Designing a nanobody against an Ensifer response regulator

A glutamate projects from a helix of the target, placing a negative charge beside a patch of nonpolar side chains. The target is a response regulator from Ensifer, possibly a single domain of it, and the binder is a nanobody of 121 residues. Every structure here is modelled, and each gain, loss or lack of effect is estimated by computation, not measured.

Target sequence: MFVTEGRSVLVLEDEPIIALDLEELLAEAGFEIVQVFSACADAAAWLEANTPQLGILDPRVRDGFCTSIAQTLLERSVPFIVYSGQAPAPDDETSSVFSKGIFLTKPCRPDILLNAIATETLRTG

Starting nanobody: EVQLVESGGGTVQPGGSLRLSCEVSGTISSILFVGWDRQAPGKQRELVATIFGEKYSVYADSVKGRFAISRDKDKNTVYLEMNNLKPEDTAVYYCDVVREAGPKIPLEKSWGQGTQVTVSS

The two are predicted to dock like this:
Amino acid sequence: MFVTEGRSVLVLEDEPIIALDLEELLAEAGFEIVQVFSACADAAAWLEANTPQLGILDPRVRDGFCTSIAQTLLERSVPFIVYSGQAPAPDDETSSVFSKGIFLTKPCRPDILLNAIATETLRTG
Amino acid sequence: EVQLVESGGGTVQPGGSLRLSCEVSGTISSILFVGWDRQAPGKQRELVATIFGEKYSVYADSVKGRFAISRDKDKNTVYLEMNNLKPEDTAVYYCDVVREAGPKIPLEKSWGQGTQVTVSS
């Protein structure tokens, strides 16, 4: 008998109220497991043993820019949403990696976030 | 693996209605969400409607208020009710699912062969 460990969403967010709102929305939308990290280092350690089904990433959190998290998700073909308080810079290295996900400026309405999730996951093939 | 069979397409006059069906079989417990997209000749596929869990339905702006997505209580059939159809709704409609294929495997997208909807006099 085996236990299936899928359906996780990786959330990289260091604002606790925003993280809580995301957890509630994702649970109501049918995502059973939400892994929230407020630091790149903690998310990186988790990814050594785990692969999420979806990422929602603030590109800059407590310990800096999390380019390596986005790169890891790309290498594993995991769709992600960039959920940021700032518009992307046009030509920096961080912008290049994160541009592979749909960019949303927070805050946004739940229907906008869910539509972005559907877009990224249903069309990434 | 998951199999998808779309049906219910056809030709209608402007202002008409159709109901599309998508029968889903196979490993249905792995399905995270289901939706419809469409592709008109010479255009890119666009999302039409998506159901997330039992609570959220989202729609493209071009179909809000005219289309309704729903699923059968047994969770094996998804419907798209299309009302007040317009010529710009003419397209092949595809049922899409996103499912988890396994703990270390990325989400898989599957879609059927499509069903043609034509709105013209």

Residues are numbered sequentially along each chain, with no antibody numbering scheme. The glutamate is target E28. The nanobody's CDR2 loop lies against it and the nearby helical surface, CDR1 reaches from target R7 to L122, and CDR3 extends toward target Q53 and S77. Each candidate is compared with the parent sequence, the best design up to that point, and changes always refer to the nanobody.

The first candidate carries Y56->A, and predicted binding is reduced. In the parent sequence, this CDR2 tyrosine lies against target L25, E28, A29 and L114 and forms a hydrogen bond with E28. With alanine, the complex cannot be modelled with confidence. A methyl group presumably offers too little surface, and it cannot supply the hydrogen bond. Tyrosine stays.

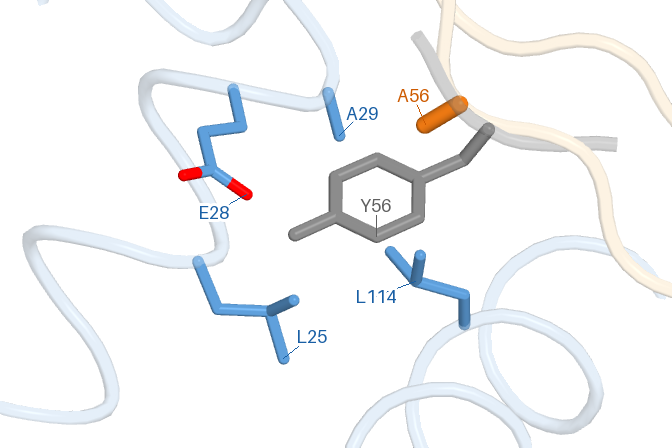
Y56->A beside target L25, E28, A29 and L114, with the old side chain gray, the new one orange and target residues blue. The close-ups each come from a single predicted structure, whose polar contacts are dashed; some don't hold up in repeat predictions, and the text doesn't count them.

With L107->H in CDR3, predicted affinity falls. The leucine rests against target Q53, while the histidine candidate has no reliable placement on the target. A polar ring may be a poor substitute for an aliphatic side chain here, and the change is dropped.

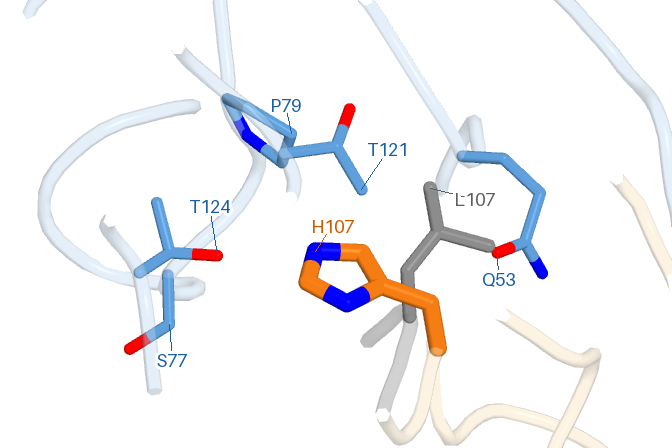
L107->H with target Q53, S77, P79, T121 and T124.

S30->R, in CDR1, improves predicted binding. The serine only grazes target R7, and the arginine finds no consistent partner in this model. Nanobody S29 and L32 also lose their contacts with R7, and nanobody T50 leaves target A118. These contacts do not explain the gain, but R30 enters the parent sequence.

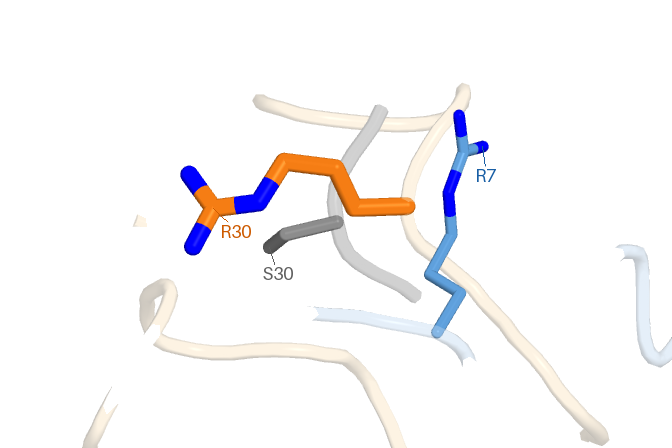
S30->R near target R7.

The next candidate has Y56->G, and predicted affinity falls sharply. Glycine removes the ring that covers target L25 and L114, along with the hydrogen bond to target E28, and no dependable model results. It also makes the backbone more flexible, which may add to the cost of losing the side chain. The parent sequence is kept.

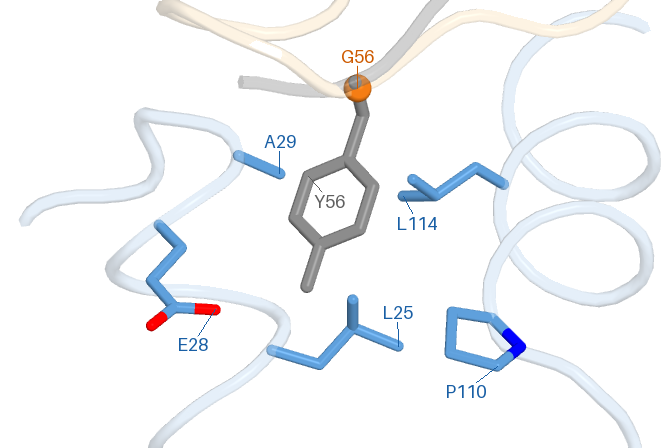
Y56->G, laid onto the earlier design's pose, with target L25, E28, A29, P110 and L114.

Predicted binding is reduced by P106->S in CDR3. Proline sits against target S77, whereas serine merely brushes target Q53. Nanobody L32 regains target R7, but the salt bridge from nanobody K55 to target E28 disappears. Proline restricts backbone rotation, so it may help hold the loop in shape as well as touching the target. It is retained.

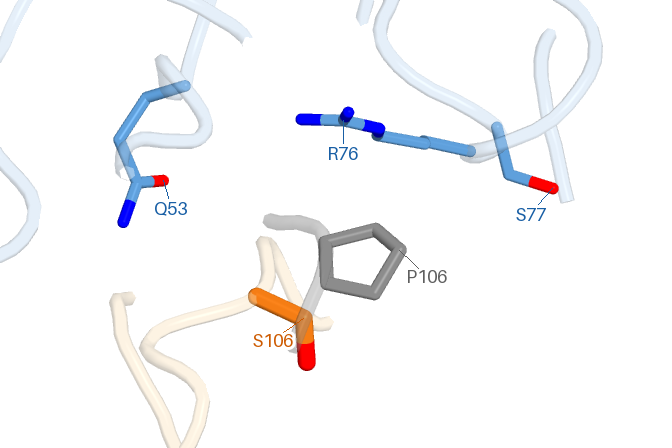
P106->S with target Q53, R76 and S77.

For Y56->W, predicted affinity rises. Tryptophan preserves the contacts with target L25, E28 and L114 and exchanges target A29 for P110. It also keeps a hydrogen bond to E28, which its indole NH can donate much as the tyrosine hydroxyl does. Farther away, nanobody K109 bonds to the backbone of target T121 and nanobody W111 meets target L122, while nanobody E100 loses a salt bridge to target R7. Together with the alanine and glycine results, this suggests that position 56 suits a broad ring bearing a hydrogen-bond donor. W56 is carried forward.

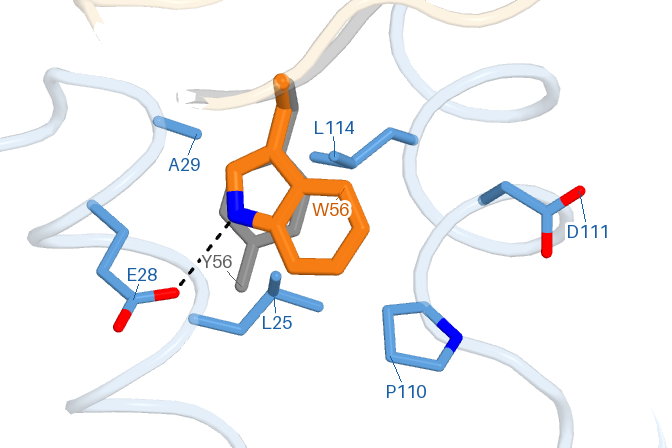
Y56->W among target L25, E28, A29, P110, D111 and L114.

When I31->Q is made in CDR1, predicted affinity falls. Isoleucine has only a marginal contact with target R7, and glutamine has no lasting contact at all. The salt bridge from nanobody E100 to R7 returns and nanobody L47 touches target T119, but the new K109 and W111 contacts vanish, as does a backbone hydrogen bond from nanobody I105 to target Q53. The effect may be indirect, through the way the loops sit. Isoleucine remains.

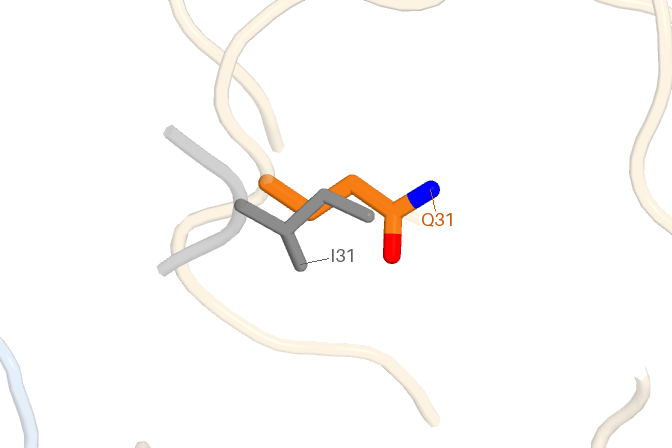
I31->Q, with no target residue close enough to be drawn.

E100->A, in CDR3, leaves predicted binding essentially unchanged. Glutamate lies against target R7 and Q53, and alanine keeps only R7. Nanobody P103 picks up target T4, and the hydrogen bond from nanobody K109 moves from the backbone of target T121 to that of L122. The negative charge appears dispensable despite the nearby arginine. With no clear gain, the parent sequence stands.

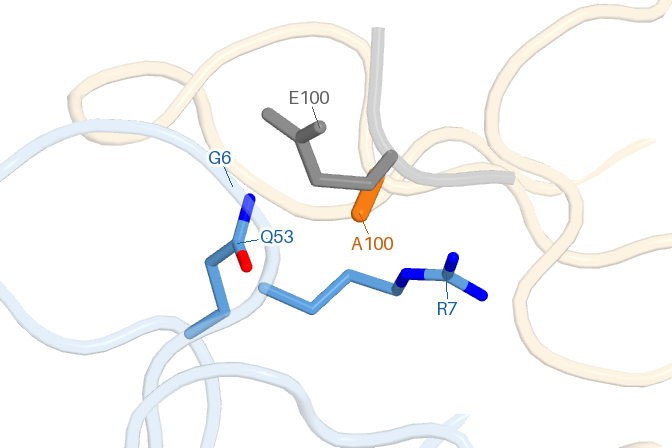
E100->A with target G6, R7 and Q53.

Next comes F52->G in CDR2, and predicted binding is greatly reduced. The phenylalanine ring covers target A29, L114, I117 and A118, a nonpolar surface spanning two helices. Without it, the nanobody's position becomes uncertain. Burying this surface away from water is probably a major source of the predicted affinity, and F52 is kept.

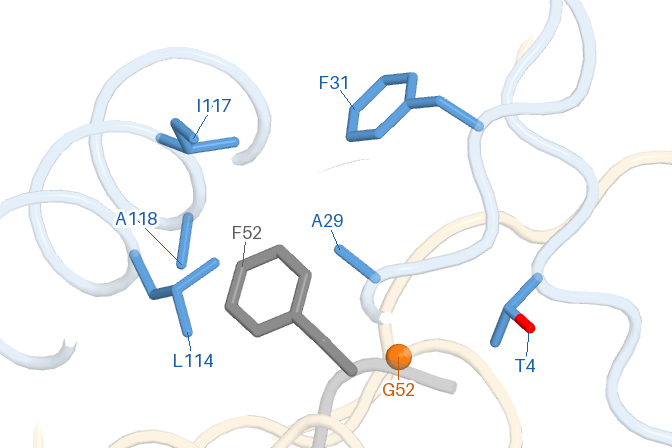
F52->G with target A29, F31, L114, I117 and A118.

Predicted binding is about the same with I105->H in CDR3. Either residue forms a hydrogen bond to target Q53 through its backbone, which may be why the side chain matters so little. Nanobody L47 gains a contact with target T119 to no evident benefit, and the change is not adopted.

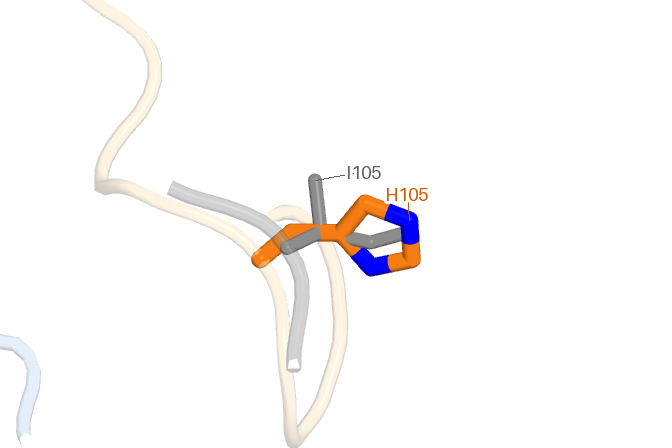
I105->H, with no target residue within drawing range.

A candidate combines R30->D + F52->L, and predicted affinity falls steeply. In the current parent sequence, nanobody R30 forms a salt bridge with target E32 and a backbone hydrogen bond to target R7, although it sits near that arginine's like charge. Aspartate could repel E32, while leucine offers less surface than phenylalanine to the patch around target L114 and A118. The candidate yields no trustworthy model, and this comparison cannot divide the loss between the changes. Neither is kept.

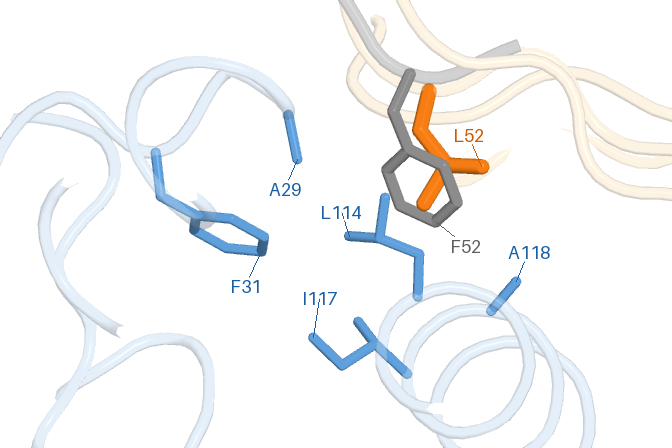
F52->L, from R30->D + F52->L, with target A29, F31, L114, I117 and A118.

With D96->V + L107->I, both in CDR3, predicted binding is improved. Aspartate 96 lies against target L122, which valine only skims. Leucine 107 lies against target Q53, while isoleucine lightly touches Q53 and T121. Nanobody K109 gains a hydrogen bond to the backbone of L122, but nanobody V98 loses T121 and L122, and nanobody I105 loses its bond to Q53. Removing a charge beside a leucine could help, and isoleucine preserves the aliphatic character that histidine lacks. Still, the contacts give no clear explanation, and neither change can be credited alone. Both join the parent sequence.

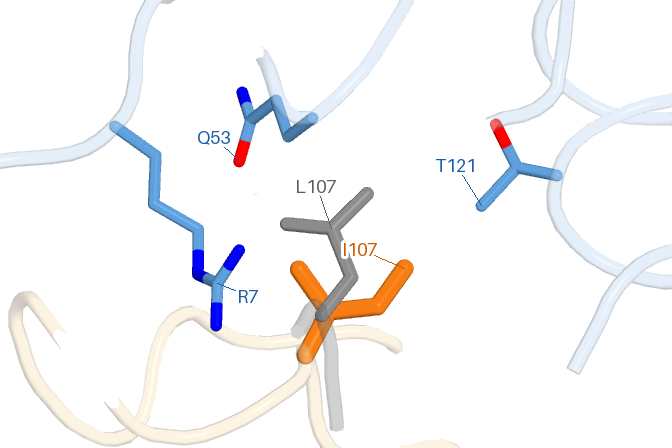
L107->I, from D96->V + L107->I, with target R7, Q53 and T121.

Predicted affinity rises with A101->G in CDR3. Neither residue holds a steady contact in this comparison, so the differences lie elsewhere. Nanobody I31 gains a backbone hydrogen bond to target R7, nanobody L32 settles against R7, and nanobody P106 meets target V78, while nanobody E100 gives up a hydrogen bond to target Q53. Glycine may allow a backbone shape that seats the loops better. G101 is carried forward.

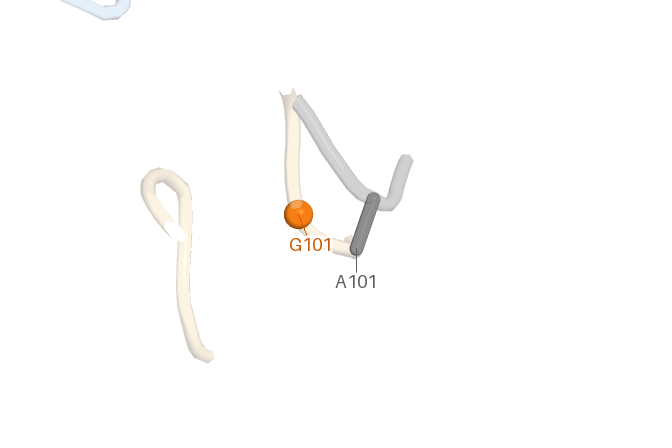
A101->G, with the old binder laid onto the new pose and no target residue close enough to be drawn.

F52->L is now tested alone, and predicted binding is reduced. Phenylalanine here reaches target A29, F31, L114, I117 and A118, but leucine retains only A29 and L114. Nanobody W56 adds target D111, and nanobody P106 loses target V78. A nonpolar side chain seems insufficient unless it also spans the patch. The milder loss than with R30->D + F52->L hints that aspartate contributed there, although the parent sequences differ. Phenylalanine stays.

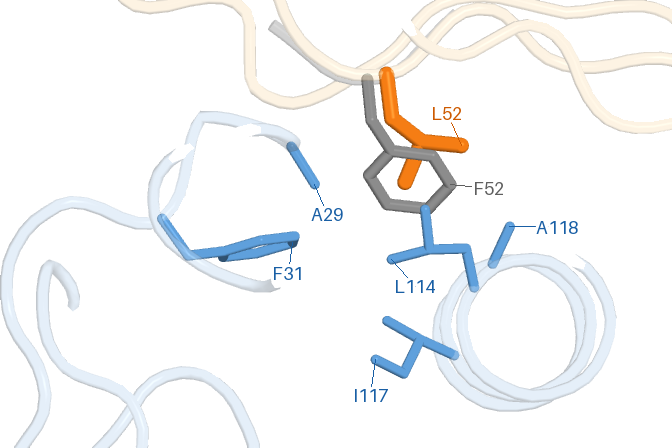
F52->L with target A29, F31, L114, I117 and A118.

E100->A is tried on the present parent sequence, and predicted affinity rises. Glutamate now touches only target G6, whereas alanine rests against target Q53. Target F31 gains a contact with nanobody L32 and loses one with nanobody F52. The same change had no clear effect before V96, I107 and G101 were present, so its value appears to depend on the surrounding loop. A glutamate without a charged or hydrogen-bonding partner may be costly to hold at the interface. A100 is adopted.

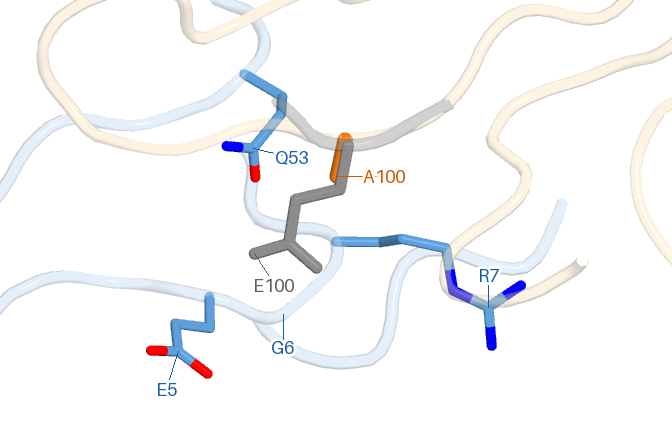
E100->A with target E5, G6, R7 and Q53.

This candidate is the best overall, carrying S30->R + Y56->W + D96->V + E100->A + A101->G + L107->I. Its predicted binding is greatly improved over the start, and its interface is modelled with confidence.

Final nanobody: EVQLVESGGGTVQPGGSLRLSCEVSGTISRILFVGWDRQAPGKQRELVATIFGEKWSVYADSVKGRFAISRDKDKNTVYLEMNNLKPEDTAVYYCVVVRAGGPKIPIEKSWGQGTQVTVSS

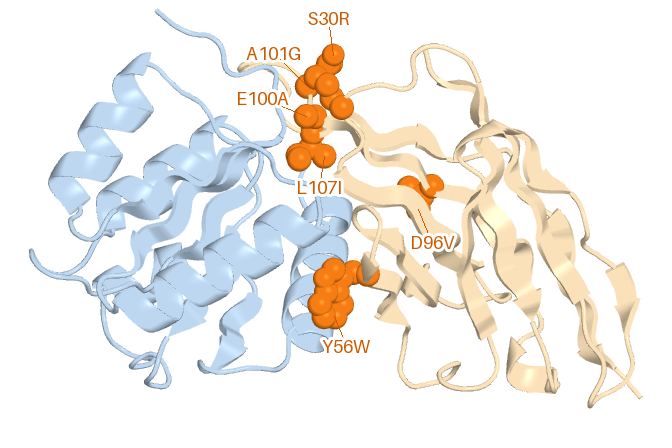
The whole final complex, with the target pale blue, the nanobody pale orange and side chains that differ from the start as orange spheres.

Above all, the predictions favor aromatic side chains in CDR2. Position 52 does best with phenylalanine across target A29, L114, I117 and A118. Position 56 does best with tryptophan, covering target L25, P110 and L114 while hydrogen bonding to E28. In the final model, nanobody K55 also pairs with E28, and nanobody F33, K109 and W111 gather around target L122, though these positions are untested.

Around this core, the predictions favor arginine at nanobody position 30, isoleucine at 31 and proline at 106, with valine at 96 and isoleucine at 107 supported only as a pair. In that setting, small residues at 100 and 101 suit the surface near target Q53. They disfavor histidine at 107, glutamine at 31, serine at 106 and, most strongly, stripping away either aromatic ring at 52 or 56.